Researcher: The target is 5-hydroxymethyl-dUMP N-hydrolase from Esox lucius: MHIYFCGSIRGGRQDVIIYQRIVQTLQKYGEVLTEHVSHSDLSERGEDAVQDGDKFIHDRDMEWLVMSDVIIAEVTQPSLGVGYELGSARGMRKKILCLFRPSSGKSLSAMVRGAVDGSLFQVRDYKEEEVEGILEEYFKGLSKD

The starting nanobody, numbered sequentially like the target, is: QVQLQESGGGLVQPGGSLRLSCAASGFTFSQYAMSWVRQAPEKGLEWVSTILPITGAGYYKDSVKGRFTVSRDNAKNTLYLQMNSLKPEDAAQYYCARSKGPYGGLSVDAVGLRGQGTQVTVSS

Here is the predicted structure of the unmutated complex.
């Protein structure tokens, strides 16, 4: 199973910690496609890549969406990129789980909450300590399909 | 075990052409972005080109755009680099590299495993 994970690359320290926790958990269920890596790998990133940086990032993420069976998105920190990927993945009819932390004090966009359809597109509000259990429940539900 | 084996290097005159090949095994080649990186004497490792696995889209260092073409054959687990209009500054040990994770990025920091390399020499 290929799993695409996305979240804001502009998030704060707490977002980085929860993203790493989510990615580590997702590895139990499949091969994880993501830009979100461990702290040791963050210092090695080359956002200053050659002039094809934006095109490469776009083309890579689109290929990740095509390749993936499931999309897991952490949507607490607003991101145009994550929103674009979710819209594209929904158009491809991918299975999508969005994870939102109400403790952030932020509101999740109606475009995301309203996309819930009872089958492919789900939104779960969560507390950080619940995330592994929510993911386990979600993936157990997928294996029945 | 993952293995990458480069071939096709050699001696060529300025303006000449070479085609490098890289045979891959031990992983699902069709799921990884692949790169060419090179190292010249007295220089560090330098990113040259990357190719995506599904579309086959290629990305190039500016100094090689229009002269080099990266390609792949996922059925044969083989990566290629066609090098035309070679210049003395292109002389280097060339390495086939698999990205860190499936797609990595467009830099030497984004590559993980690489092969033993193949030497390209451009003599005036």
């Amino acid at each position: 199973m290929h799993i695409y994970f996305c979240g804001s690359i502009r998030g704060g320290r707490q977002d980085v910690i929860i993203y790493q926790r989510i990615v580590q958990t997702l590895q139990k269920y499949g091969e994880v496609l993501t830009e979100h890596v461990s702290h040791s790998d963050l210092s090695e990133r080359g956002e200053d890549a050659v002039q094809d940086g934006d095109k490469f990032i776009h083309d890579r993420d689109m290929e990740w969406l095509v390749m993936s069976d499931v999309i897991i998105a952490e949507v607490t920190q607003p991101s145009l990129g994550v929103g674009y990927e979710l819209g594209s993945a929904r158009g491809m009819r991918k299975k999508i789980l969005c994870l939102f932390r109400p403790s952030s004090g932020k509101s999740l966009s109606a475009m995301v909450r309203g996309a819930v359809d009872g089958s492919l597109f789900q939104v779960r509000d969560y507390k950080e300590e619940e995330v592994e259990g929510i993911l386990e429940e979600y993936f157990k539900g997928l294996s029945k399909d | 075990q993952v293995q990458l084996q480069e071939s096709g290097g050699g001696l060529v005159q300025p303006g000449g052409s070479l085609r490098l090949s890289c045979a891959a095994s031990g992983f699902t080649f069709s799921q990884y972005a692949m790169s060419w990186v090179r190292q010249a004497p007295e220089k560090g490792l330098e990113w040259v080109s990357t190719i995506l696995p599904i579309t086959g889209a290629g990305y190039y260092k500016d100094s090689v755009k229009g002269r080099f073409t990266v390609s792949r054959d996922n059925a044969k687990n083989t990566l290629y680099l066609q090098m035309n209009s070679l210049k003395p500054e292109d002389a280097a040990q060339y390495y086939c590299a698999r990205s860190k994770g499936p797609y990595g990025g467009l830099s030497v920091d984004a590559v993980g495993l690489r092969g033993q390399g193949t030497q390209v020499t451009v003599s005036s």

Modeller: All structures and binding effects here are computed predictions, not laboratory measurements.

Researcher: Were the binder to carry Gln31→Glu + Pro102→Gly, how would it fare?

Modeller: Likely on par with the start, which remains the template, our best design so far. The pose shifts, Glu31 trades a hydrogen bond to target His2 for a like-charged neighbour, the target's own Glu31, and glycine loses proline's packing against target Leu33.

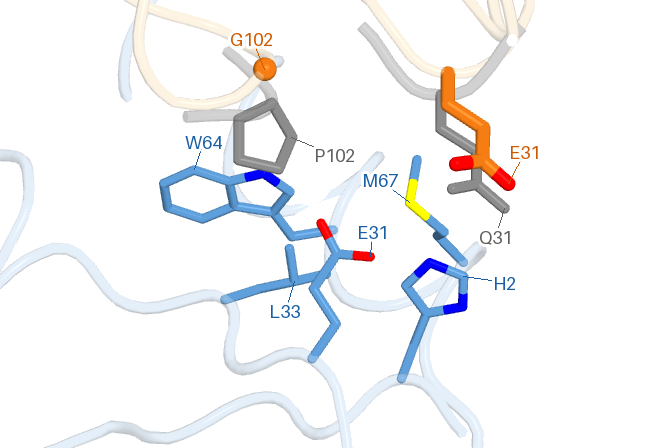
Gln31→Glu + Pro102→Gly near target His2, Glu31 and Leu33, with old side chains gray, new ones orange and target residues blue. Only one of the repeated predictions is pictured each time, with dashes for its possible hydrogen bonds; the text counts only contacts that most of the models share.

Researcher: Would Tyr103→Val be worth keeping?

Modeller: Not especially; predicted binding barely changes. In a shifted pose, valine rests against target Arg60 and Trp64 as tyrosine did, suggesting that the ring is dispensable.

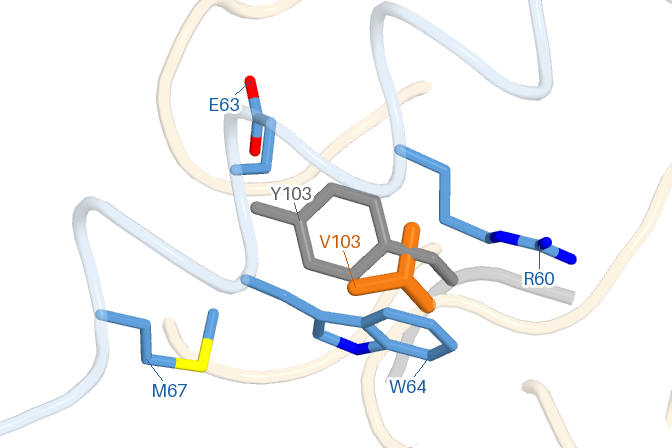
Tyr103→Val beside target Arg60 and Trp64.

Researcher: How does Leu52→Lys + Ile54→Asn affect recognition?

Modeller: Predicted recognition suffers badly. Leu52 lay against target Phe56, Asp59 and Glu63, and Ile54 against Glu63, Val66 and Met67. No reliable pose emerges, perhaps because polar replacements suit this partly greasy helix poorly.

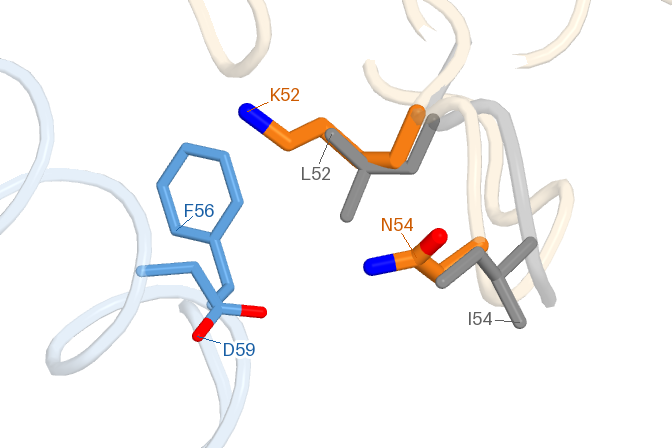
Leu52→Lys + Ile54→Asn near target Phe56 and Asp59, with the old binder overlaid on the new pose.

Researcher: How would Ala33→Ile + Pro102→Gly + Tyr103→Arg fare?

Modeller: Likely better, making this the template. As the pose shifts, Ile33 reaches target Arg60 and Trp64, where alanine had no lasting contact. Gly102 exchanges packing on target Leu33 for a backbone hydrogen bond with Thr34, and Arg103 moves to target Val37. Added hydrophobic bulk at 33 plausibly helps, but no edit is isolated.

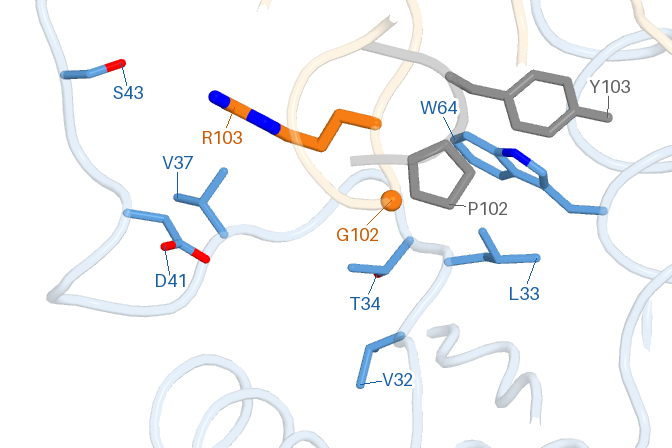
Pro102→Gly + Tyr103→Arg near target Leu33, Thr34 and Val37.

Researcher: Is Gln31→Phe + Leu52→Gln + Gly105→Arg worth adopting?

Modeller: No, predicted binding declines sharply. Gln31 bonded to target His2, Leu52 packed against target Asp59, Arg60 and Glu63, and Gly105 grazed the surface. Without a dependable new pose, the cause stays open.

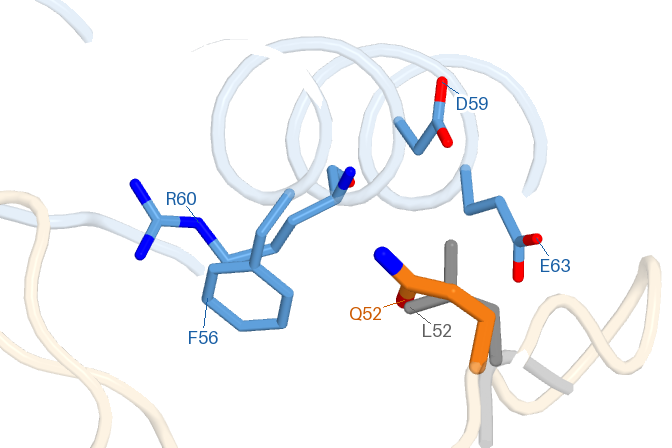
Leu52→Gln near target Asp59, Arg60 and Glu63.

Researcher: What does Gly101→Leu do to recognition?

Modeller: Modelled recognition improves slightly, and the edit joins the template. Leucine packs against target Glu31, which glycine only brushed, and binder Arg103 gains a salt bridge to target Asp41. The side chain probably fills spare room.

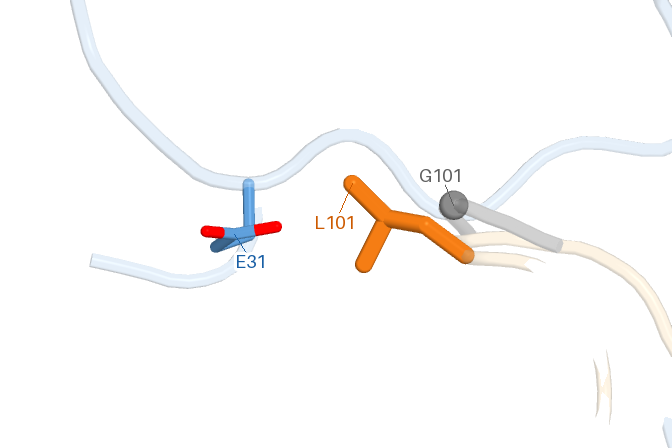
Gly101→Leu beside target Glu31.

Researcher: How would Gln31→Glu + Gly56→Ser + Ala57→Lys compare?

Modeller: Likely on par, so the template stays. In a shifted pose, binder Glu31 turns a faint contact with target His2 into a hydrogen bond but nears target Glu31. Lys57 newly pairs with target Asp59 but approaches Lys55, so attraction and repulsion may cancel. Position 56 still skims target Glu63.

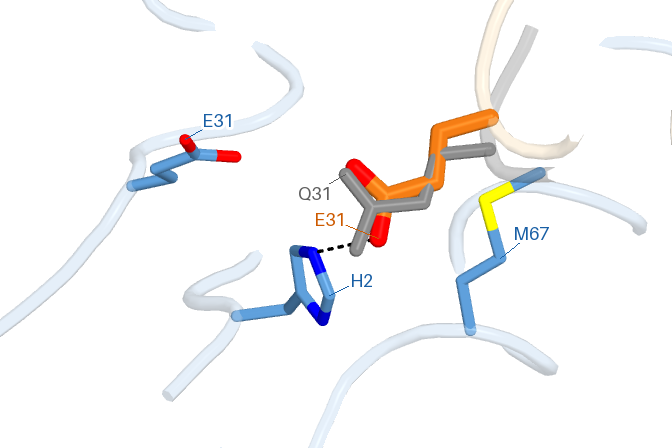
Gln31→Glu near target His2, Glu31 and Met67.

Researcher: Would Ile33→Thr + Leu101→Ile be worth keeping?

Modeller: No, computed binding falls steeply, with no trustworthy pose. Ile33 covered target Arg60 and Trp64, and Leu101 met target Glu31. Threonine's smaller, polar side chain or isoleucine's different branching might spoil that fit.

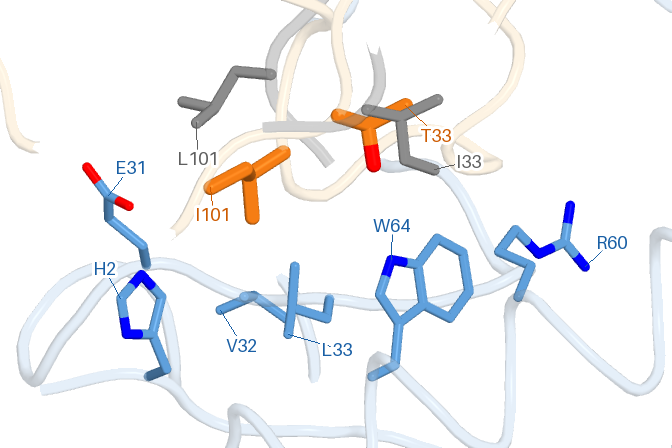
Ile33→Thr + Leu101→Ile near target Glu31, Arg60 and Trp64.

Researcher: How does recognition respond to Ile54→Leu + Gly56→Ser + Val111→Phe?

Modeller: It is predicted to suffer. Leu54 keeps isoleucine's contacts, Ser56 hardly touches, and position 111 stays off the target, so local contacts don't explain it. Elsewhere, the binder's CDR3 loop loses contacts with target Asp41, Phe56 and Arg60.

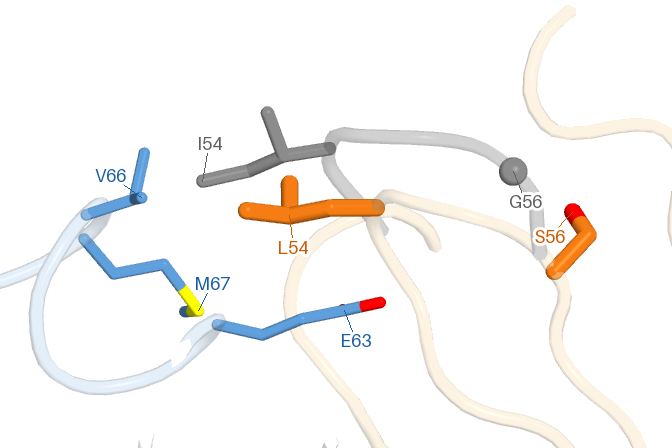
Ile54→Leu + Gly56→Ser near target Glu63, Val66 and Met67.

Researcher: Were the binder to carry Ile54→Asn + Thr55→His + Gly102→Gln, how would it fare?

Modeller: Likely far worse. Asn54 keeps the backbone bond to target Glu63 but loses the packing there and against Val66 and Met67, a plausible cost. His55 preserves threonine's contacts, while Gln102 engages target Thr34 and Ser38 in a shifted pose.

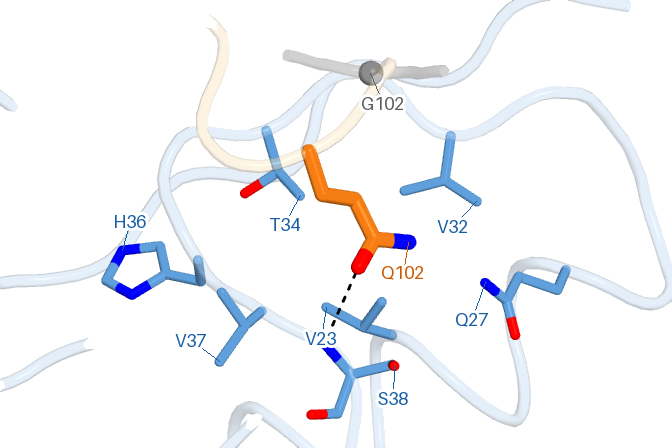
Gly102→Gln near target Thr34 and Ser38.

Researcher: Is Gln31→Ile + Ile33→Met + Tyr59→Val worth adopting?

Modeller: No, predicted binding drops greatly, and the pose is uncertain. Tyr59 leaned on target Phe56 and hydrogen-bonded to Asp59. Valine lacks both ring and hydroxyl, though the other edits could contribute.

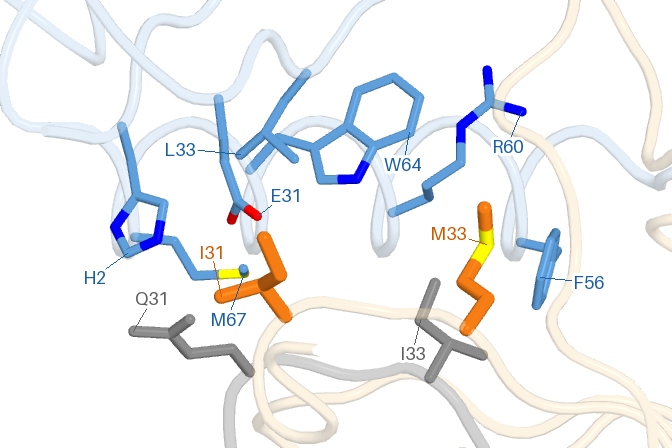
Gln31→Ile + Ile33→Met near target His2, Arg60 and Trp64.

Researcher: What does Ile33→Met alone do to recognition?

Modeller: Predicted recognition is essentially the same, so isoleucine stays. Methionine keeps target Arg60 and swaps Trp64 for Phe56. That tolerance points to the other edits, or the combination, in the previous step.

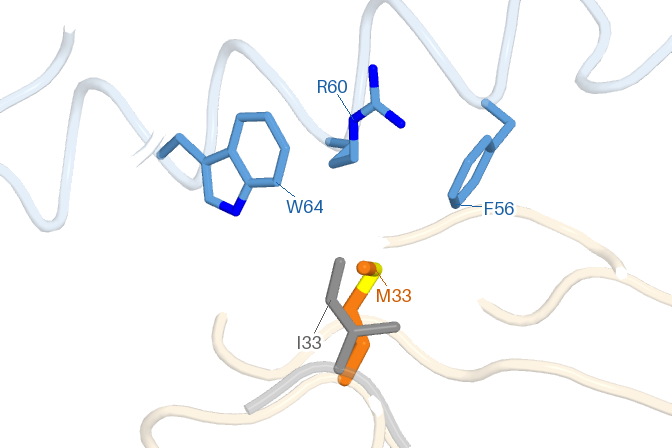
Ile33→Met beside target Phe56, Arg60 and Trp64.

Researcher: How would Gln31→Thr + Arg103→Tyr + Val108→Ala compare?

Modeller: Likely slightly worse. Tyr103 gives up the salt bridge to target Asp41 for contacts around His39, Ala108's backbone bonds to target Asp48, and position 31 remains peripheral. The gains may not repay the lost charge pair.

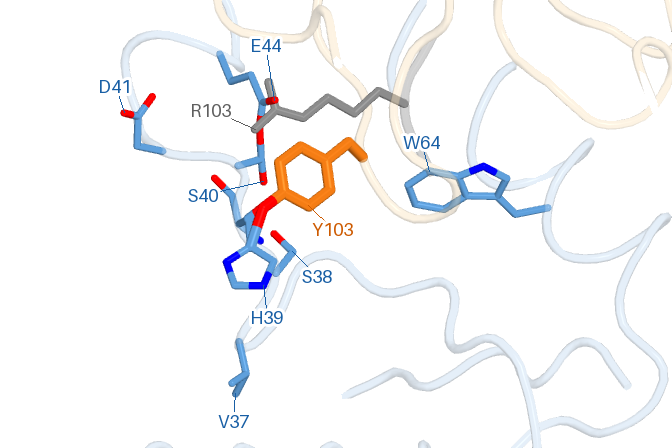
Arg103→Tyr near target His39, Asp41 and Glu44.

Researcher: Would Leu106→Phe be worth keeping?

Modeller: No, modelled binding declines. Leucine packed against target Phe56, its backbone bonding to Asp52. Phenylalanine instead meets target Ala49 and Val50 in a shifted pose, suggesting that the ring fits leucine's niche poorly.

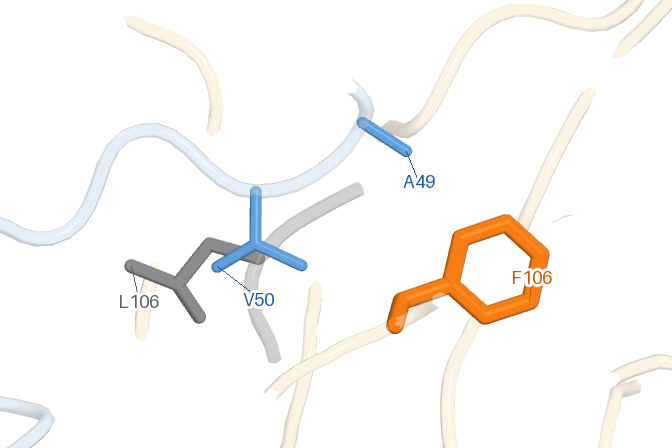
Leu106→Phe near target Ala49 and Val50, with the old binder overlaid on the new pose.

Researcher: How does Ile54→Leu + Ala57→Lys + Gly112→Asp affect recognition?

Modeller: Predicted recognition improves slightly, and all three enter the template. Leu54 preserves isoleucine's contacts, and position 112 still has no stable partner. Lys57 adds a salt bridge to target Asp59, the likeliest benefit despite nearby target Lys55.

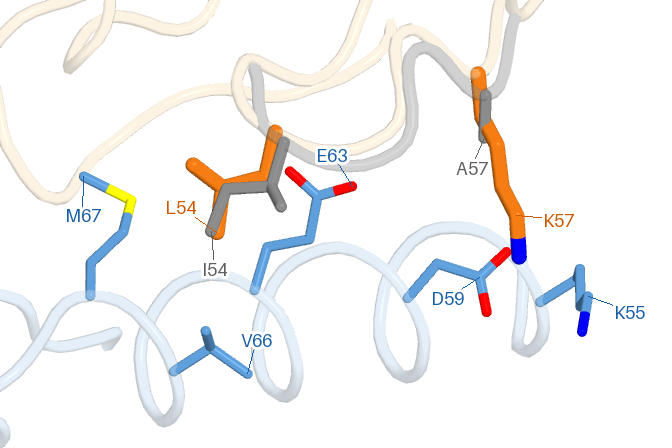
Ile54→Leu + Ala57→Lys near target Lys55, Asp59 and Glu63.

Researcher: How would Ile33→Ala + Gly102→Pro + Arg103→Tyr fare?

Modeller: Likely worse. Ala33 loses the packing against target Arg60 and Trp64. Pro102 engages target Thr34 and Asp41, while Tyr103 leaves target Ser38 and Asp41 for Arg45 and Asp52. This reversal supports the earlier trio as a group.

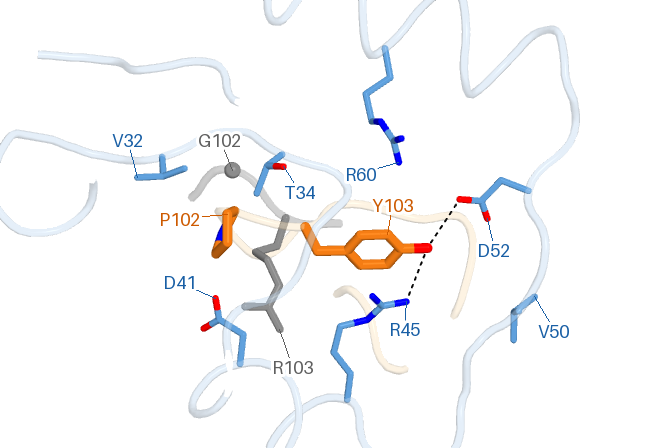
Gly102→Pro + Arg103→Tyr near target Thr34, Asp41 and Arg45.

Researcher: Is Gln31→Glu + Lys100→Pro worth adopting?

Modeller: Yes, predicted binding improves, giving a new template. Binder Glu31 hydrogen-bonds to target His2, where glutamine only packed, and retains Met67. Pro100 surrenders a salt bridge to target Asp41 but may stiffen the loop. Earlier steps containing Gln31→Glu were neutral, so proline or context may matter.

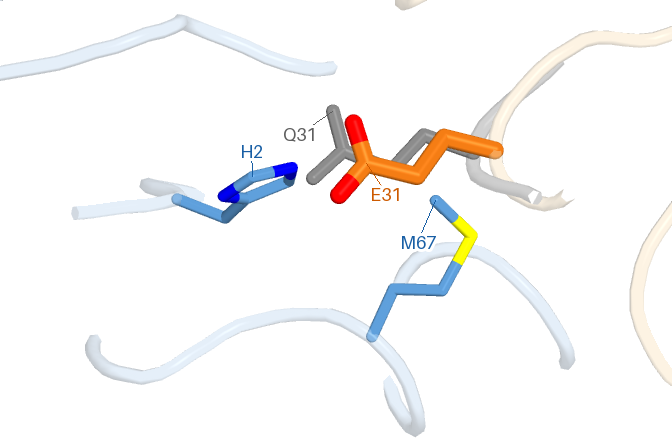
Gln31→Glu beside target His2 and Met67.

Researcher: What does Lys57→Ser + Gly102→Pro + Arg103→Tyr do to recognition?

Modeller: Modelled recognition suffers greatly. Ser57 loses the bridge to target Asp59. Pro102 and Tyr103 pack more closely around target Thr34 and Val37, but the pose shifts, parting binder Glu31 from target His2 and Ile33 from target Trp64. Those losses apparently dominate.

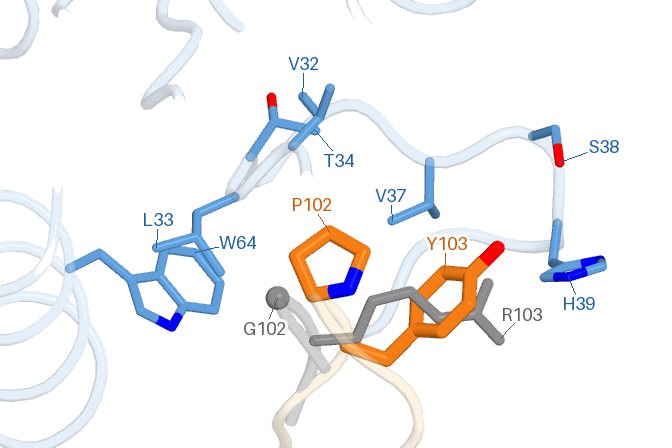
Gly102→Pro + Arg103→Tyr near target Thr34, Val37 and His39.

Researcher: How would Glu31→Thr + Ile33→Glu + Pro53→Val compare?

Modeller: Likely worse. Thr31 loses the bond to target His2, and Glu33 bonds to target Trp64 but stops packing against Arg60. Val53's closer contact with target Glu63 and Met67 seems not to compensate.

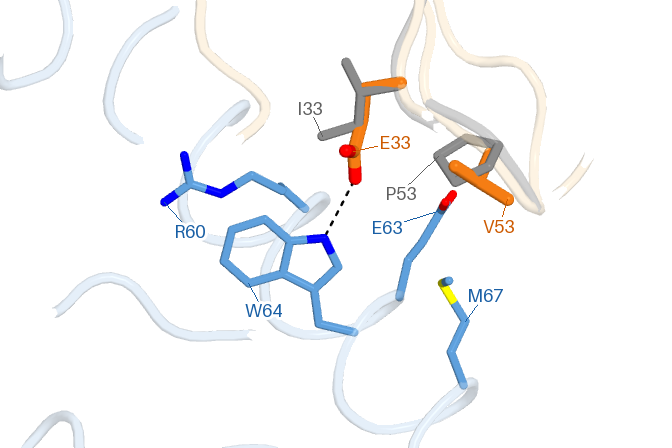
Ile33→Glu + Pro53→Val near target Arg60, Trp64 and Met67.

Researcher: Which design comes out best, and what does this target want?

Modeller: The template that gained Gln31→Glu + Lys100→Pro is predicted to bind far better than the start, with a confidently modelled interface: QVQLQESGGGLVQPGGSLRLSCAASGFTFSEYIMSWVRQAPEKGLEWVSTILPLTGKGYYKDSVKGRFTVSRDNAKNTLYLQMNSLKPEDAAQYYCARSPLGRGGLSVDAVDLRGQGTQVTVSS

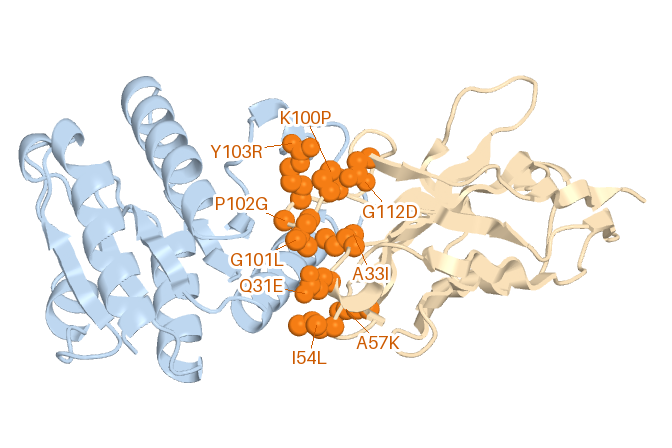
The final complex, with the target pale blue, the binder pale orange and side chains differing from the start as orange spheres.

Modeller: The predictions favor aliphatic side chains along the target helix from Phe56 to Met67: binder Leu52, isoleucine or methionine at 33, leucine or isoleucine at 54, and Leu106. Polar contacts surround them, linking binder Thr55 to target Glu63, Lys57 and Tyr59 to target Asp59, Lys65 to target Asp52, and Gly104's backbone to target Arg60. On the target's strands, binder Glu31 meets His2, and binder Leu101 covers Glu31 and Leu33. The favored CDR3 also carries Pro100, Gly102 and Arg103, though none is credited alone.

They disfavor phenylalanine at binder position 106 and, judging only from combined edits, polar residues at 33, 52 or 54, losing Tyr59, and restoring Pro102 with Tyr103.